Nanobody changes against the KH-like domain of GTPase Der

Target, the KH-like domain of Heliobacterium modesticaldum Der: RRISTSVLNELLADIQRVTPAPTDRGRRLKILFVTQTAVKPPTFVFFVNDEDLFHFSYRRHVENRFRETFGFEGVPMRFFIRERE

Starting nanobody, numbered sequentially like the target: QVKLEESGGGLVQAGGSLRLSCAASERTSSDFIMAWFRQAPGAEREFVAVIDWSDGSTYYADSVKGRFTISRDNAKVTVYLQMNNLKREDTAVYFCAVFEPAGLFTPAEFYDYWGQGTQVTVSS

The two are predicted to dock like this:
């Protein structure tokens, strides 16, 4: 199942608003936008300000929200991080 | 290989409007994403807006929601950024970017293409 870029990003914005990423040395992860690039398995690519800020615990939180919201419980999903240039 | 040609920048008074264009070469696939970024002097490049070419869905940075609109012309493989109610904070070089998936077997890999940028200056 492919989810539109607008729907993905509305959820992403809500996640960051409700549970901001922790700061690291005075900097905070900013996830600029997300898109889905495959459906088998569902694969998402996140474009971020600094990939080193996307720590495992926050990534797991984002993944869980995606599973819960889009009905992917028990489905292997792939999440990839791209730093903007 | 994708080549990007940006146009439409210029000097405008606060409250005014501009429309930016970004034409992609005919060598793009149908599964690409086009986006606008901007960079003010002394600042990091920031996200402005994105359009997913495959379904036309869009997303905007909070700072521009309600004022900027991204749209496309499928026949020309061209994206537009309509900028209304411009503010001094919108002064920046605006860059068009294309993110093209590298292939069906490498869904996380993208080819990134960037335009040269077009200056938008908002005077008070």
């Amino acid at each position: 199942r492919r989810i539109s870029t607008s729907v993905l990003n509305e959820l992403l914005a809500d996640i960051q608003r409700v549970t901001p990423a922790p700061t690291d040395r005075g900097r905070r992860l900013k996830i600029l936008f997300v898109t889905q690039t495959a459906v088998k398995p569902p694969t998402f690519v996140f474009f971020v300000n600094d990939e080193d800020l996307f720590h495992f615990s926050y990534r797991r939180h984002v993944e869980n929200r995606f599973r819960e919201t889009f009905g992917f419980e028990g489905v292997p999903m792939r999440f990839f991080i791209r730093e903007r240039e | 290989q994708v080549k990007l040609e940006e146009s439409g920048g210029g000097l405008v008074q606060a409250g005014g409007s501009l429309r930016l264009s970004c034409a992609a070469s005919e060598r793009t696939s149908s599964d690409f994403i086009m986006a606008w970024f901007r960079q003010a002097p002394g600042a990091e490049r920031e996200f402005v807006a994105v359009i997913d070419w495959s379904d036309g869905s869009t997303y905007y940075a909070d700072s521009v929601k309600g004022r900027f609109t991204i749209s496309r012309d499928n026949a020309k493989v061209t994206v537009y950024l309509q900028m209304n109610n411009l503010k001094r904070e919108d002064t920046a070089v605006y860059f068009c970017a294309v993110f093209e998936p590298a292939g069906l077997f490498t869904p996380a890999e993208f080819y990134d293409y960037w335009g040269q940028g077009t200056q938008v200056t908002v005077s008070s």

All structures and binding effects here are predicted from computer models, not measured.

Q: Before I order S54R with Y59H, tell me: does it hurt binding?

A: No, it is predicted to help, and becomes the template. In CDR2, S54 hydrogen-bonds to target R2. The longer R54 instead bonds to target strand residue T35 and the Q36 backbone, perhaps offsetting its like charge near R2. H59 rests against target N9 as tyrosine did. Neither change is tested alone.

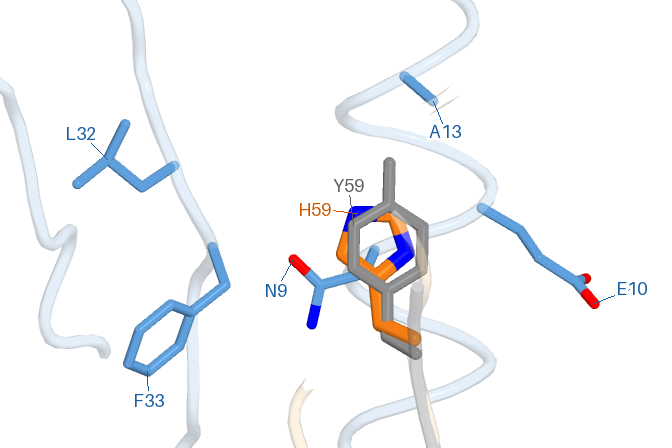
Y59H beside target N9, L32 and F33, with the old side chain gray, the new one orange and target residues blue. Only one of the repeated predictions is pictured each time, with dashes for its possible hydrogen bonds; the text goes by what most predictions agree on, which may be fewer bonds.

Q: What does S57N with A108E predict for target engagement?

A: Probably much weaker engagement. S57 in CDR2 bonds to the target backbone at helix residues T5 and S6, while A108 in CDR3 lies against target F80. The variant has no reliable placement, and either change could be responsible.

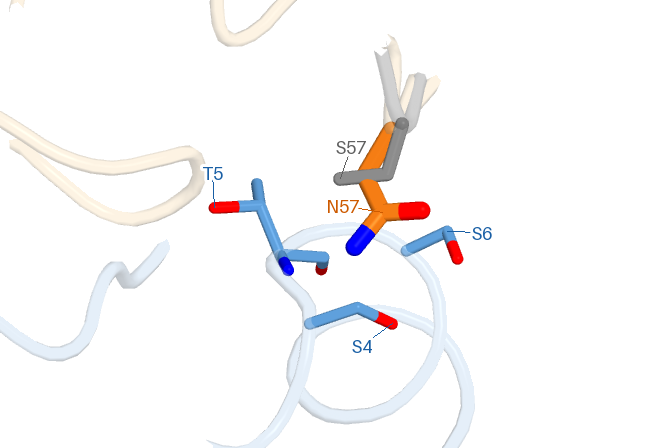
S57N overlaid on the earlier pose, near target S4, T5 and S6.

Q: What is the expected outcome of F110H relative to the template?

A: Likely impaired binding. F110 in CDR3 covers target T37, V45, F47 and R82, whereas histidine makes no lasting contact. This largely nonpolar patch seems to suit a more hydrophobic ring.

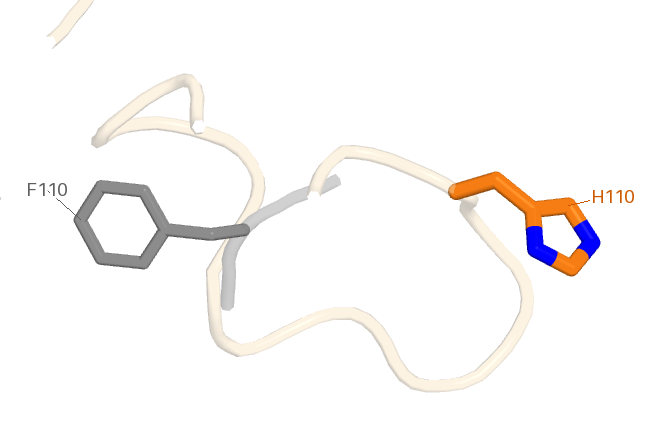
F110H, with the old binder overlaid on the new pose and no target residue near enough to draw.

Q: Could I33G with R54F weaken the interaction?

A: Yes, it likely weakens it greatly, leaving no dependable pose. I33 in CDR1 sits against target F33 and T35. Glycine removes that nonpolar side chain, and phenylalanine cannot make R54's hydrogen bonds, so both losses may matter.

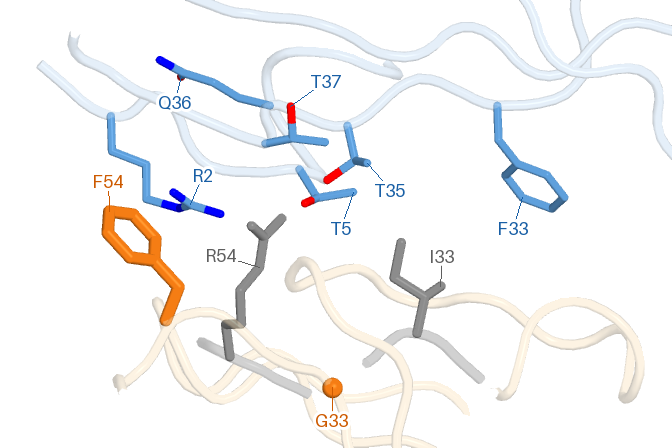
R54F and I33G near target R2, F33, T35 and Q36.

Q: If we introduce S57G and D112Y, should the binder improve?

A: Yes, improvement is expected, and this becomes the template. CDR3 position 112 trades salt bridges with target R82 and R84 for tyrosine packing against R84 and E85 and a bond to the E83 backbone. G57 gives up serine's bonds, but binder D52, D55 and T58 gain bonds to target T35, T5 and S6, respectively. Glycine may let CDR2 settle closer, though the credit cannot be divided.

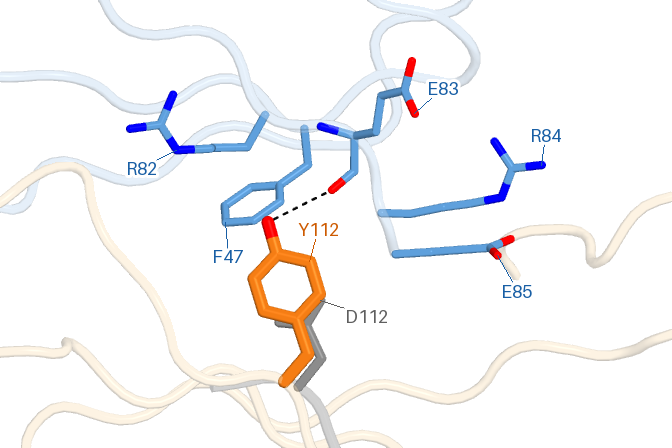
D112Y among target R82, E83, R84 and E85.

Q: Would you kindly tell me whether D55Y with F110Y is a gain or a loss?

A: Seemingly a loss in predicted binding. Y110 keeps phenylalanine's contacts with target T37, V45 and F47. In CDR2, Y55 abandons aspartate's hold on target S4 and the T5 backbone to bond with R2, and binder D52 and R54 both lose their bonds to target T35. That disruption may explain the decline, though the added hydroxyl at 110 could contribute.

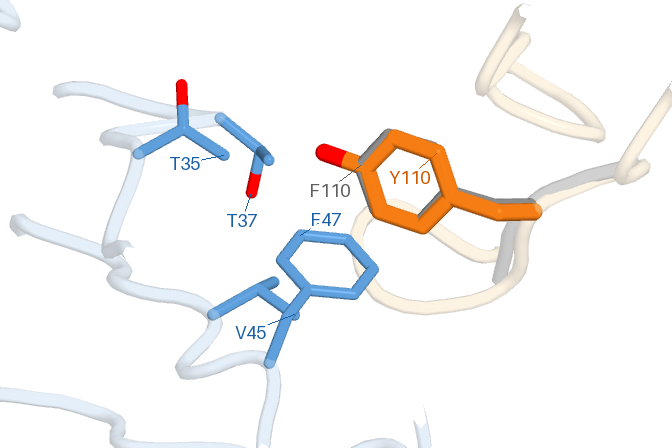
F110Y against target T35, T37, V45 and F47.

Q: Before I order D52L with P107V, does it hurt binding?

A: Yes, predicted binding suffers badly, with no trustworthy pose. Leucine cannot reproduce D52's hydrogen bonds to target T5 and T35. P107 bonds through its backbone to target T37, and replacing this rigid residue might also reshape CDR3.

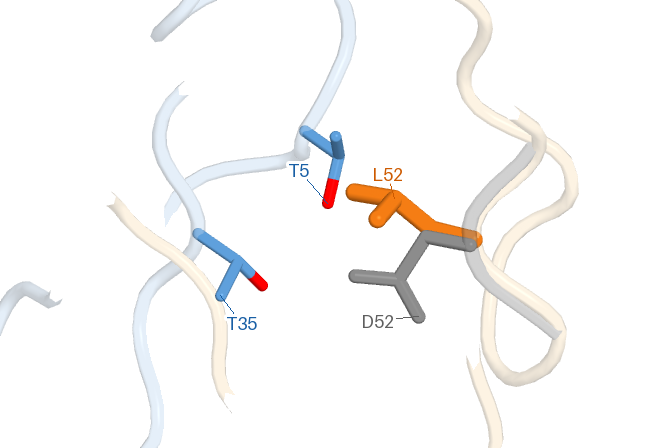
D52L overlaid on the earlier pose, near target T5 and T35.

Q: What should D55E with G57N do to target engagement?

A: Probably weaken it sharply, and the model cannot place the binder with confidence. Glutamate keeps D55's charge but lengthens it, while asparagine adds bulk where glycine only grazes target T5 and S6. Either could disturb the fit at the helix.

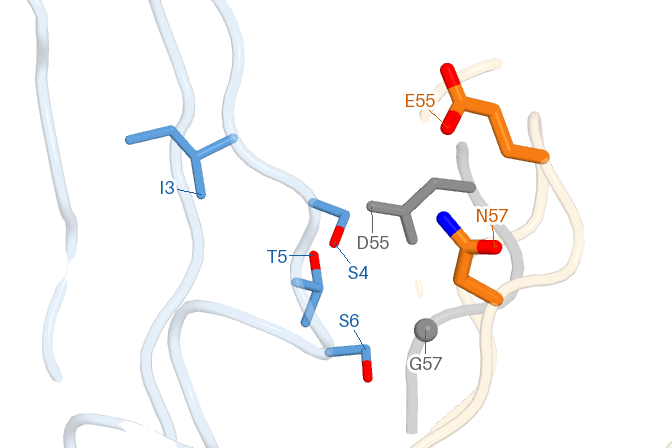
D55E and G57N near target S4, T5 and S6.

Q: How is G57N alone expected to compare with the template?

A: Likely severely impaired. N57 gains hydrogen bonds to target S6, but binder I33 loses target F33, framework F37 loses target R84, and binder D52 loses its bond to target T35. The larger side chain seems to buy local bonds by shifting the wider interface. It could alone account for the preceding result.

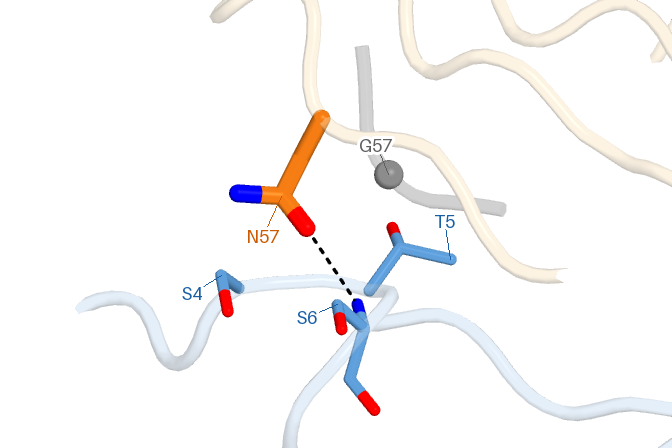
G57N beside target S4, T5 and S6.

Q: Could D52T with E109Q weaken the interaction?

A: Unlikely; predicted binding stays similar, and the template stands. T52 still bonds to target T5, although both it and binder R54 lose their bonds to target T35. In CDR3, Q109 gives up glutamate's salt bridge and only brushes target R82. Neither acidic charge appears essential.

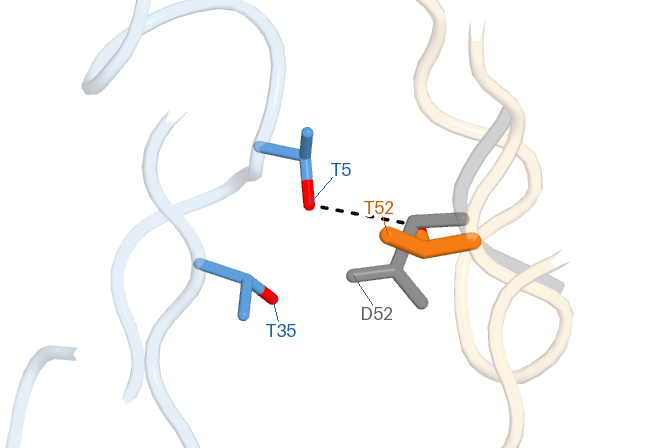
D52T near target T5 and T35.

Q: If we introduce M34L and R54F, should we expect improvement?

A: No, expect a steep decline, with no settled pose. M34 in CDR1 has no persistent target contact, while R54 bonds to target T35 and Q36. Both variants containing R54F fare badly, which casts suspicion on it without isolating it.

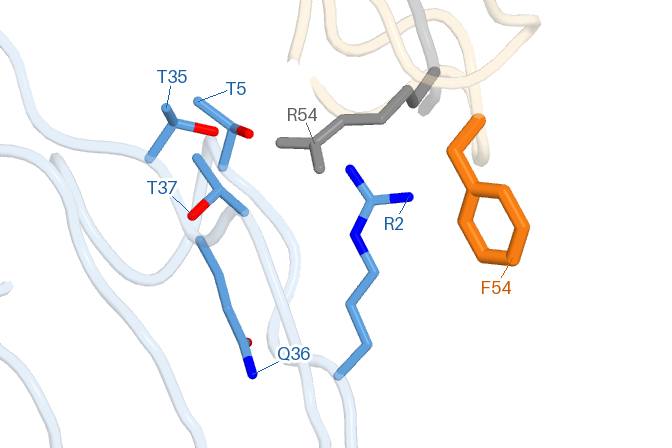
R54F near target R2, T35 and Q36.

Q: In your view, is D52L with D55Q a gain or a loss?

A: Seemingly a large loss, and the predicted pose is unreliable. Both aspartates bond to target T5. Since threonine is tolerated at 52, leucine's bulk or inability to hydrogen-bond may be at fault, but the longer, neutral Q55 is also a candidate.

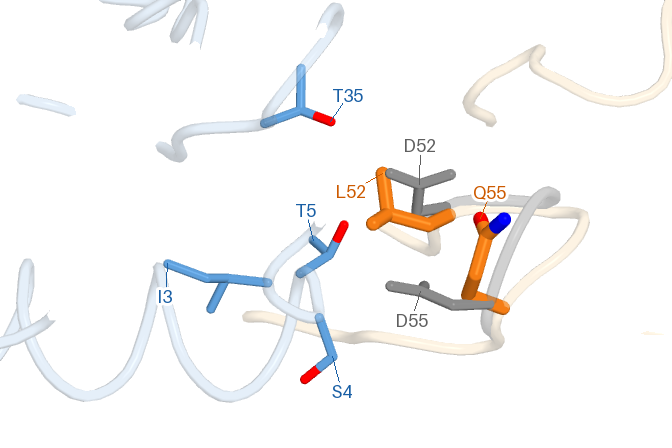
D52L and D55Q overlaid on the earlier pose, near target S4, T5 and T35.

Q: Before A108K goes on the order sheet, does it hurt binding?

A: No, it is predicted to be essentially neutral, and is not kept. Lysine still lies against target F80, though alanine's backbone bond to target R82 disappears, while binder Y112 gains contact with target F47. There seems to be room here for a longer side chain, without benefit.

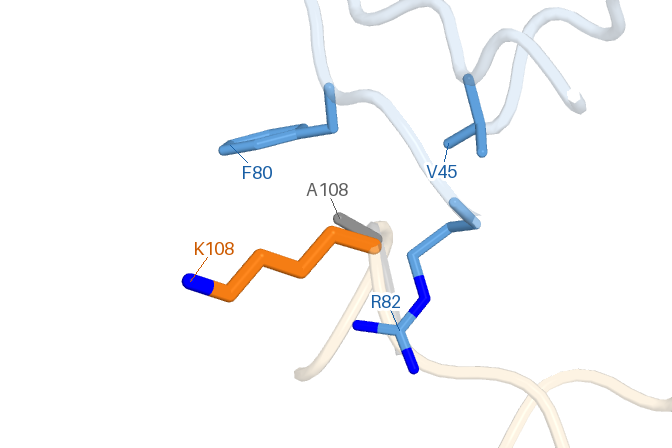
A108K near target V45, F80 and R82.

Q: What is the predicted consequence of D55N for engagement?

A: Probably far weaker engagement, with no credible placement. Asparagine is about aspartate's size but neutral. Backbone NH groups at the start of a helix often favor a short acidic partner, which may be D55's role at target T5. Yet the D55Y variant retains a pose, so charge may not be the whole explanation.

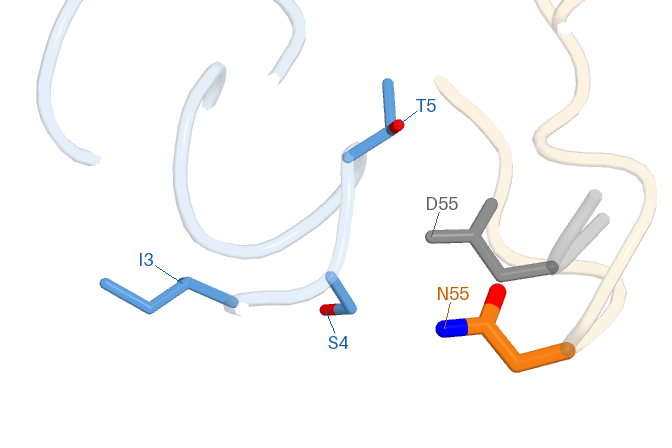
D55N near target I3, S4 and T5.

Q: What outcome is expected for V50Y with G57T, relative to the template?

A: Likely heavily impaired binding, with the pose left uncertain. V50 in CDR2 touches target F33, where tyrosine may be too large. Threonine adds a branched side chain beside target T5 and S6, where asparagine already fares poorly. Their effects cannot be separated.

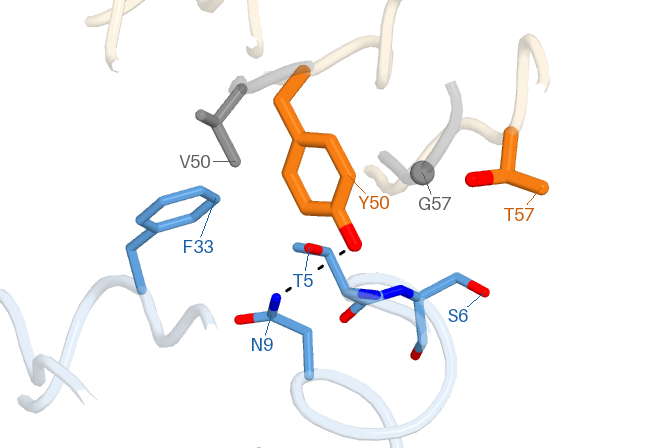
V50Y and G57T near target T5, S6, N9 and F33.

Q: Could F99Y weaken the interaction?

A: Unlikely; it is predicted to strengthen it greatly, and becomes the template. This CDR3 ring stays against target F33 and F47, while contact with target R84 becomes a hydrogen bond to its backbone. Framework W114 also gains packing against target R84 and E85. The hydroxyl apparently adds an anchor while preserving the aromatic fit.

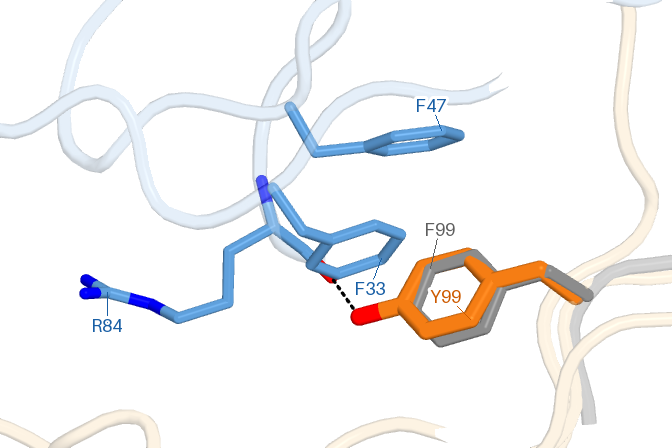
F99Y beside target F33, F47 and R84.

The best design overall carries S54R, S57G, Y59H, F99Y and D112Y, and is predicted to bind far better than the start, with a confidently modelled interface.

Final sequence: QVKLEESGGGLVQAGGSLRLSCAASERTSSDFIMAWFRQAPGAEREFVAVIDWRDGGTHYADSVKGRFTISRDNAKVTVYLQMNNLKREDTAVYFCAVYEPAGLFTPAEFYYYWGQGTQVTVSS

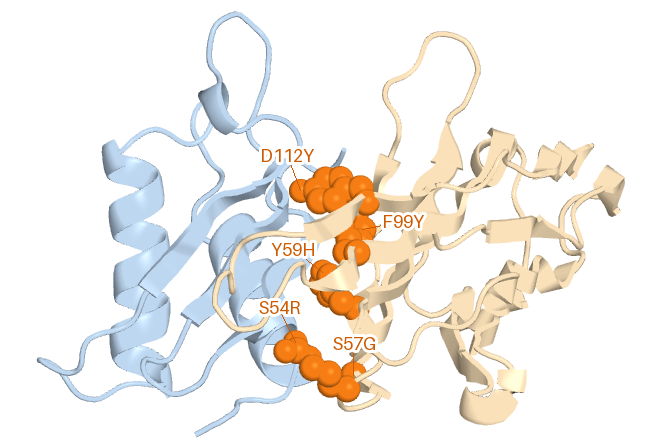
The final complex, with the target pale blue, the binder pale orange and side chains differing from the start as orange spheres.

The predictions favor nonpolar cover for the target's strands: binder I33, F47 and V50 around target F33, and binder F110 over target T37, V45 and F47. They favor tyrosine at binder 99 and, less certainly, at 112, combining packing with hydrogen bonds to the target's C-terminal backbone.

Near target T5, S6 and T35, they favor a compact, polar CDR2: aspartate or threonine at 52, aspartate at 55, glycine at 57 and, on evidence from paired changes, arginine at 54. Binder 108 and 109 appear more forgiving. The clearest changes to avoid are asparagine at 55 or 57 and histidine at 110, while leucine at 52 and phenylalanine at 54 remain suspect.